The target is a zinc finger CGNR domain-containing protein from Pseudonocardiaceae.

Target sequence: MAGQDTVRADLDLVCRFVNTRGILADDPHAREEIGTPEALSAWWQAQGLTELHVTNDDVVEAHVMREGLRALLAEHNEAAGPDDEDAVVAMRTLAAELRLQVDDTTVLRPTDSGTARTGLAWLLAAMTLGRANGSWTRLKVCADSNCREAFRDTTRNRSRTWCSMQVCGARAKQRTFATRHRV

Starting binder sequence: MSSEDSSRRAEEIRNRVMREVMRLIRLISESGLPPSEKARAARAVFKAASWVFEAIGEEARRRRRDDDDD

Predicted structure:
């Protein structure tokens, strides 16, 4: 590739993007890492996509893509939330305007360069390749409704349901124990 | 109101705006409008959201810069 773009379009990119919004276990407020043009630009720079001019239009589109991707991942773990159907539709409406091409190494790549939409197209490329190689359904969101962090399930039988057994799994089991002992 | 409280409020407003954006996009998607009109309407909804994000960002930047000197 002759461009200045060093993005790796893999499932870890998708996980990191979805996780730019997180909810701490005992904090009702969401943490937002891409809420401004400057923050979104810096985030893409860390992924290898530099020299972006980012606007609030781009921030809105990034949020649409992020929540749509989260909703798709939630389907893999039966962790769907109440807004997920709307999120998928909004994401697909946006995605219809993104363009990919096949380069000389048979790798899907954005047709445009140097924009925030270039980054969104890389996310679609990662999803498309993950679907084609069968790994897409390993991306999930944590079954703990207070978490919903994205993770890649690397277990042999694809049975993982929490982003961390030590943290979220233990918390879910504590809630079950407490409910059982409220008598 | 502290800078952290203002930032949390702005994030909450952005989240609420995005929920309404997604609902409107679904309404447009389920309409009988031609595809080009659906695309145009969806872009208008995204643009309106971006103006709200811009306004929230300007106000937050102004408050951090112009904090009262009590």

Every structure and every change in binding described here comes from prediction, with nothing measured.

The first step mutates the binder's isoleucine 25 to tryptophan, lysine 47 to threonine and phenylalanine 53 to glutamate, and is predicted to destabilize the complex strongly. In the parent, the best design so far, Ile25 on helix 1 lies against the target's Val89, Ala90 and Thr93. On helix 2, Lys47 forms a salt bridge with target Asp57, and Phe53 covers target Asn56, Val59 and Val60. The variant cannot be placed reliably. Crowding, a lost charge pair and a charge on a nonpolar patch are all possible causes.

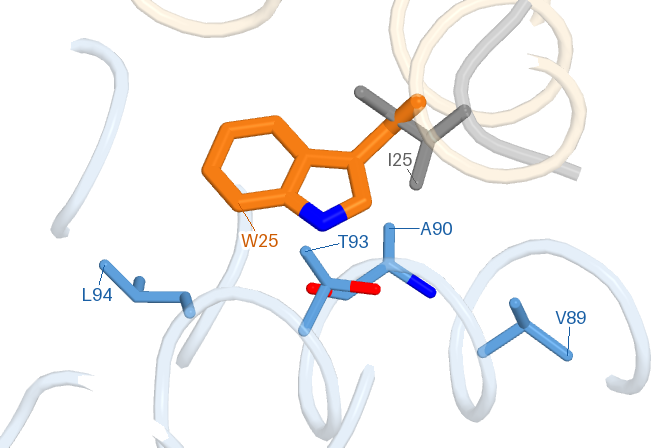
Isoleucine 25 to tryptophan near target Val89, Ala90, Thr93 and Leu94, with the old side chain gray, the new one orange and target residues blue. Here and below, any dashes link polar atoms that lie close in one sampled model; the text goes by what most predictions agree on, which may be fewer bonds.

Mutating alanine 42 to leucine, on helix 2, leaves the predicted stability about unchanged. The alanine only grazes target Thr93, whereas leucine reaches both Thr93 and Glu97. New contacts appear elsewhere, but others vanish, including the salt bridge from binder Arg43 to Glu97. Gains and losses seem to cancel, and the parent stays.

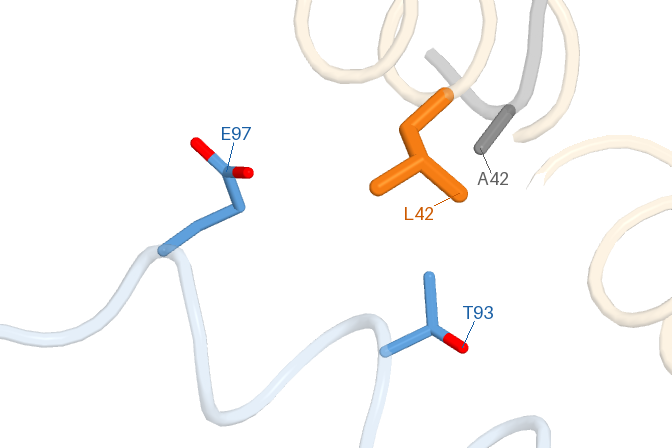
Alanine 42 to leucine, with target Thr93 and Glu97.

Next come three mutations on helix 1: glutamate 11 to isoleucine, arginine 14 to threonine and serine 29 to phenylalanine. They are predicted to destabilize the complex greatly. In the parent, Glu11 touches target Glu32, while Arg14 and Ser29 just reach target Gly35 and Val89, respectively. The model finds no dependable arrangement for the variant, so it offers no new contacts to explain the loss.

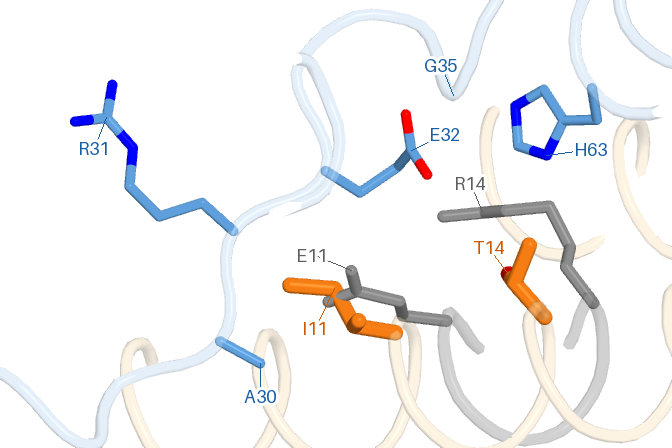
Glutamate 11 to isoleucine and arginine 14 to threonine, near target Glu32, Gly35 and His63.

Glutamate 11 to aspartate is predicted to stabilize the complex. The side chain keeps its charge and its contact with target Glu32 but is one carbon shorter. The gains appear nearby: binder Arg14 now hydrogen-bonds to the backbone of target Gly35, and binder Asn15 meets target Arg21 and hydrogen-bonds to Glu32. The shorter residue may let this stretch of helix settle against the target's loop. This design becomes the parent.

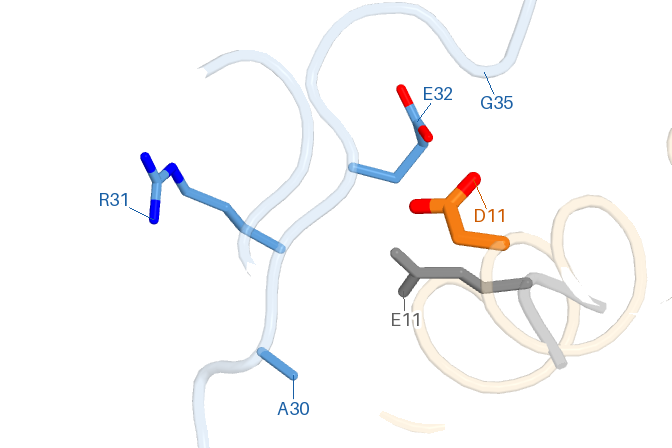
Glutamate 11 to aspartate, with target Ala30, Arg31, Glu32 and Gly35.

With methionine 22 to glutamine, the prediction is a less stable complex. Met22, on helix 1, spans target Glu67, Asp86, Ala87 and Ala90, and glutamine keeps only Asp86 and Ala87. Although binder Ile25 picks up target Val89, the mutation is dropped. A side chain that reaches across the whole patch seems to matter here.

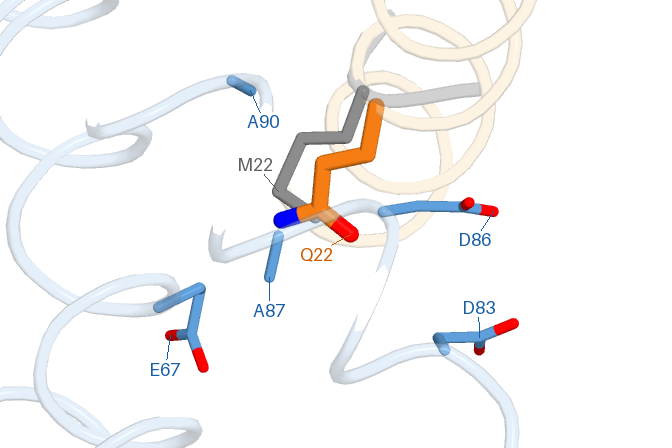
Methionine 22 to glutamine, with target Glu67, Asp86, Ala87 and Ala90.

Serine 29 to phenylalanine, now on its own, is predicted to destabilize the complex severely. The ring makes fuller contact with target Val89 than serine does, which would ordinarily look favorable, so the contacts do not explain the result. This mutation could account for much of the loss in the earlier triple that contains it.

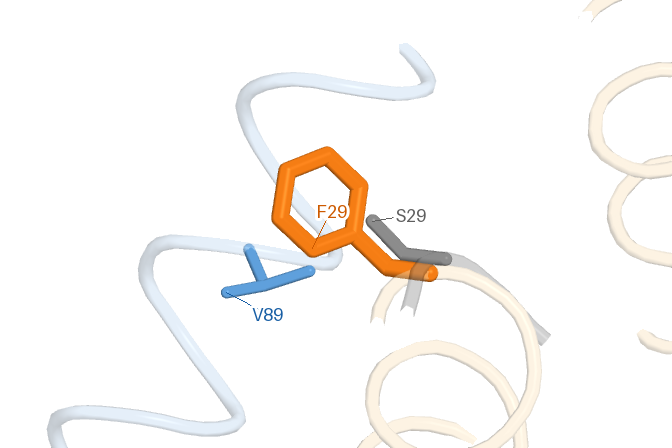
Serine 29 to phenylalanine, with target Val89.

The next step combines arginine 23 to histidine, arginine 26 to tyrosine and arginine 43 to methionine, and a large destabilization is predicted. In the parent, Arg23 forms a salt bridge with target Asp83, Arg26 with Glu85 and Asp86, and Arg43 lies at the edge of Glu97. The variant docks differently: His23 has no lasting contact, Tyr26 brushes target Asp57, and Met43 lands on target Val64, Ala87 and Ala90. These positive charges probably help orient the binder on an acidic surface.

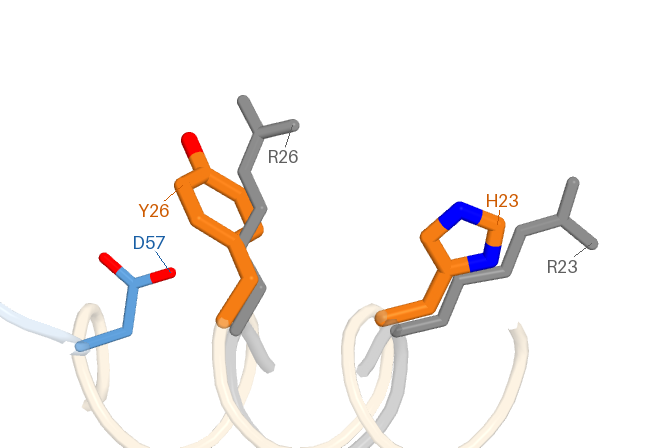
Arginine 26 to tyrosine and arginine 23 to histidine, with target Asp57 and the old binder laid onto the new pose.

Arginine 19 to lysine is predicted to be roughly neutral for the complex. Both side chains extend from helix 1 to target Asp83, and lysine forms a salt bridge with it. Either positive residue appears to serve, and the parent keeps arginine.

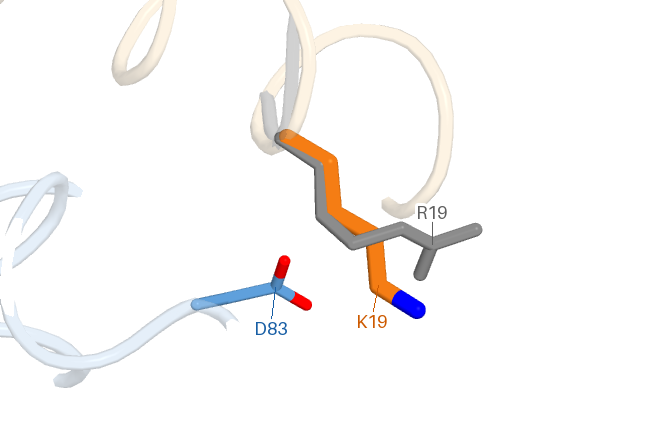
Arginine 19 to lysine, with target Asp83.

Together, aspartate 11 to glutamate, arginine 14 to threonine and glutamate 54 to arginine are predicted to destabilize the complex sharply. Glu11 still touches target Glu32, but Thr14 loses the hydrogen bond to target Gly35 and only skims His63. Binder Asn15 also lets go of target Arg21 and Glu32. Position 54, on helix 2, stays at the fringe of target Asn56. The loop contacts that came with Asp11 are gone, which points toward positions 11 and 14 without separating them.

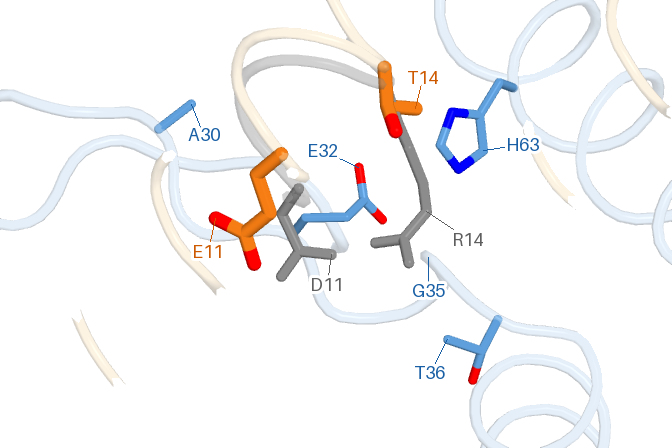
Aspartate 11 to glutamate and arginine 14 to threonine, near target Glu32, Gly35 and His63.

Changing lysine 47 to arginine is predicted to destabilize the complex. Arginine preserves the salt bridge with target Asp57 and lies more closely against it, so the contacts give no clear reason. A swap between the two positive residues that is harmless at position 19 carries a cost here.

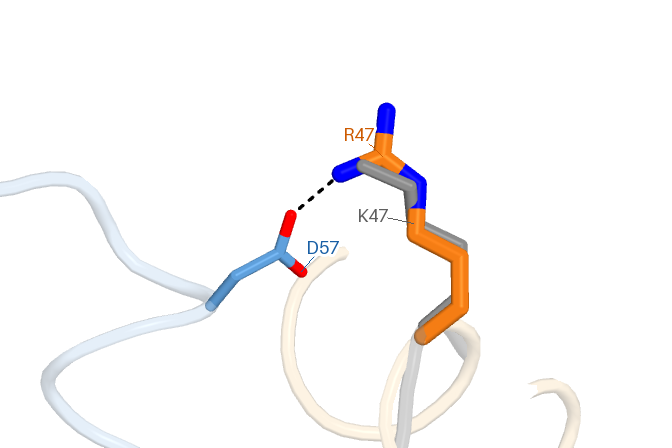
Lysine 47 to arginine, with target Asp57.

Methionine 22 to valine, serine 29 to lysine and phenylalanine 46 to methionine give a complex predicted to be much less stable. Val22, like glutamine before it, loses target Glu67 and Ala90. Lys29 rests on target Val89. On helix 2, Phe46 covers target Val60 and Val64, whereas methionine holds only Val60. Binder Phe53 gains target His63, but the thinner packing at 22 and 46 may outweigh that, as may the larger residue at 29.

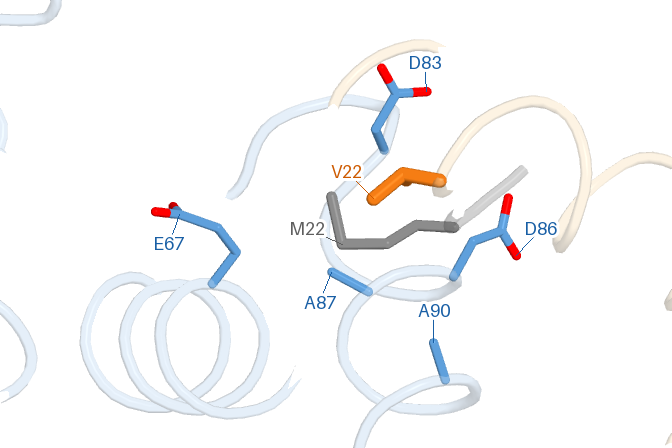
Methionine 22 to valine, with target Glu67, Asp86, Ala87 and Ala90.

The following step takes arginine 14 to lysine, asparagine 15 to tyrosine and methionine 22 to arginine, and is predicted to stabilize the complex. Lys14 retains the hydrogen bond to the backbone of target Gly35. Tyr15 gives up asparagine's hydrogen bonds to target Glu32 and Arg66, but keeps Arg21 and adds Glu67. Arg22 preserves methionine's contacts with target Glu67, Asp86, Ala87 and Ala90. Its long chain can lie over the alanines while its charge plausibly suits the acidic neighbors. No single mutation can be credited, and all three pass into the new parent.

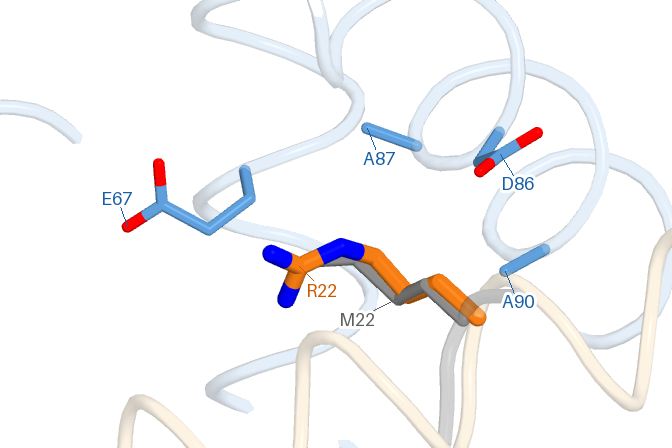
Methionine 22 to arginine, with target Glu67, Asp86, Ala87 and Ala90.

Isoleucine 25 to methionine, arginine 26 to tyrosine and phenylalanine 53 to isoleucine are predicted to destabilize the complex heavily. In the parent, Ile25 sits on target Ala90 and Thr93, Arg26 pairs with Glu85 and Asp86, and Phe53 covers Asn56, Val59 and Val60. The variant's placement is uncertain. Tyrosine cannot replace the salt bridges, and isoleucine offers less surface than a ring, so either could contribute.

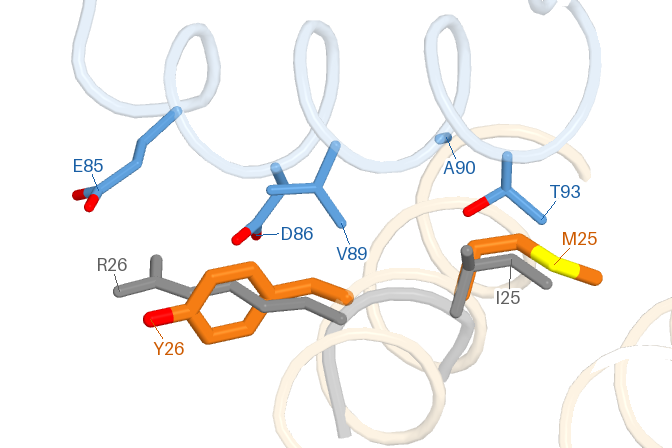
Arginine 26 to tyrosine and isoleucine 25 to methionine, laid onto the parent's pose, with target Glu85, Asp86, Val89, Ala90 and Thr93.

For glycine 57 to asparagine, on the binder's helix 2, the prediction is a strong destabilization. Gly57 has no persistent contact with the target, yet the variant has no trustworthy docked position. The parent's contacts do not explain this.

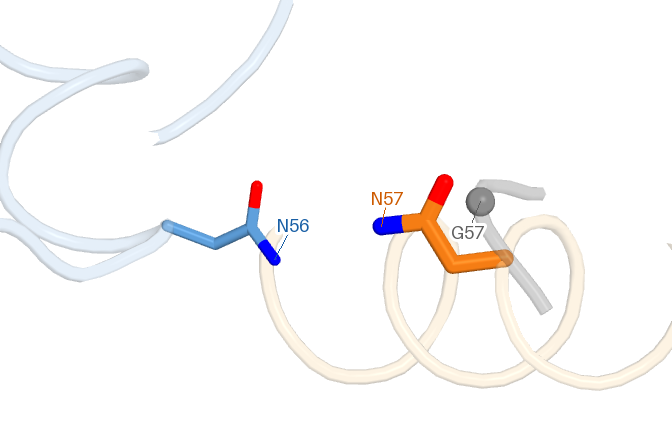
Glycine 57 to asparagine, laid onto the parent's pose, with target Asn56.

Arginine 22 to glutamate, arginine 23 to valine and phenylalanine 53 to tyrosine are predicted to leave the complex far less stable. Again the binder cannot be positioned with confidence. Judging from the parent, Glu22 would bring a negative charge near target Glu67 and Asp86, Val23 would forfeit the salt bridge with Asp83, and Tyr53 would add a hydroxyl near Val59 and Val60. Charge repulsion is a likely contributor, though it is not tested alone.

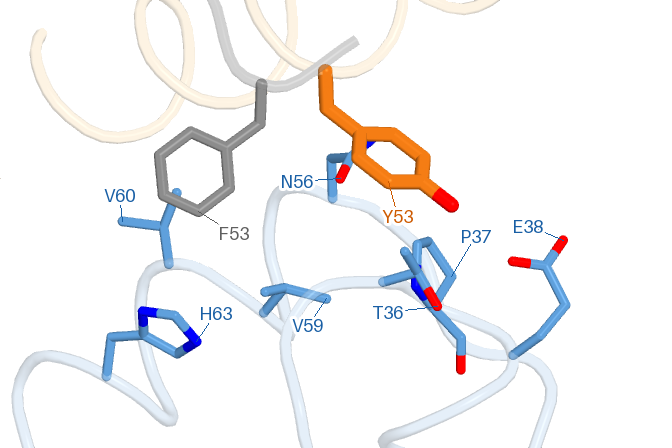
Phenylalanine 53 to tyrosine, laid onto the parent's pose, with target residues including Asn56, Val59, Val60 and His63.

Serine 50 to glycine, glutamate 54 to arginine and glycine 57 to asparagine, all on helix 2, are predicted to stabilize the complex. Gly50 gives up serine's hydrogen bond to target Asp57 and makes only light contact, while Arg54 now lies against target Asn56. Binder Asn57 touches target Thr36 and hydrogen-bonds to Asn56 and the backbone of Gly35. Elsewhere, binder Tyr15 loses Glu67, Arg23 its salt bridge with Asp83, and Phe46 its contact with Val60. Since Asn57 alone is strongly unfavorable, its effect depends on its companions. Perhaps the smaller residue at 50 lets the helix approach at an angle that accommodates it. The trio joins the parent.

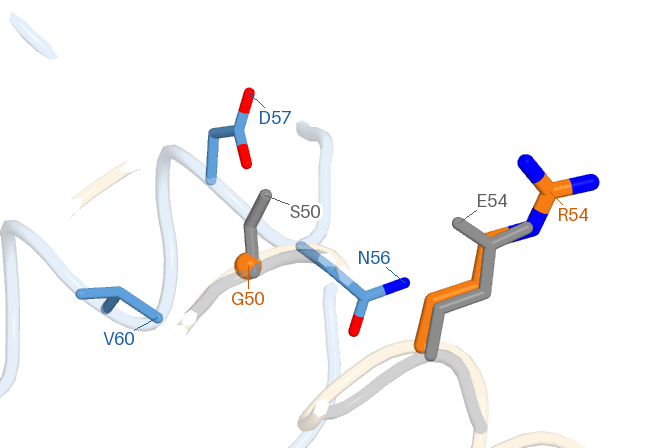
Serine 50 to glycine and glutamate 54 to arginine, with target Asn56, Asp57 and Val60.

Mutating methionine 18 to threonine, serine 36 to glutamate and phenylalanine 53 to isoleucine is predicted to destabilize the complex greatly. Thr18, on helix 1, still meets target Val60 and His63, and position 36 stays clear of the target. Ile53 keeps target Asn56 and Val60 but loses Val59 and His63. The binder shifts, and its Arg19 no longer pairs with target Asp83. The smaller side chains at 18 and 53 probably fill this surface less well.

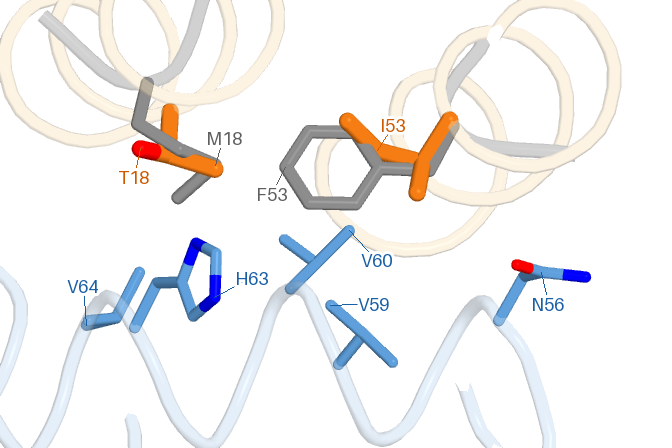
Phenylalanine 53 to isoleucine and methionine 18 to threonine, with target Asn56, Val59, Val60, His63 and Val64.

The best design is therefore the parent carrying Asp11, Lys14, Tyr15, Arg22, Gly50, Arg54 and Asn57. Its interface is modelled with confidence, and its complex is predicted to be far more stable than the starting one.

Final binder sequence: MSSEDSSRRADEIKYRVMREVRRLIRLISESGLPPSEKARAARAVFKAAGWVFRAINEEARRRRRDDDDD

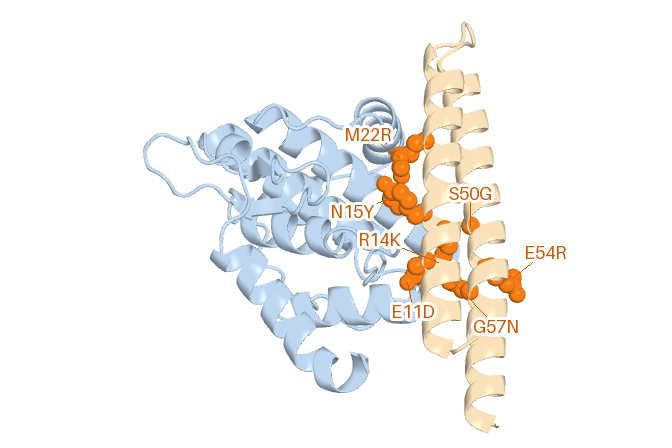
The whole final complex, with the target pale blue, the binder pale orange and side chains that differ from the start as orange spheres.

The predictions favor a binder with a nonpolar center: Met18 and Phe53 over the target's Val60 and His63, Phe46 on Val64 and Leu94, and Ile25 on Ala90 and Thr93. Every variant that replaces one of these fares much worse, though always alongside other mutations. Around this center they favor positive charge, with binder Arg19 facing Asp83, Arg26 facing Glu85 and Asp86, and Arg43 facing Glu97. Position 22 does best with a long side chain, methionine or arginine, stretching from target Glu67 to Ala90.

Along the target's loops, the predictions prefer the short Asp11 beside Glu32, arginine or lysine at 14 to bond with the Gly35 backbone, and Tyr15 against Arg21 as part of its trio. Binder Asn57 is favored in the company of Gly50 and Arg54. They argue against Asn57 alone, phenylalanine at 29, glutamine at 22, arginine at 47, and combinations that strip positive charge from the face meeting the target's acidic residues.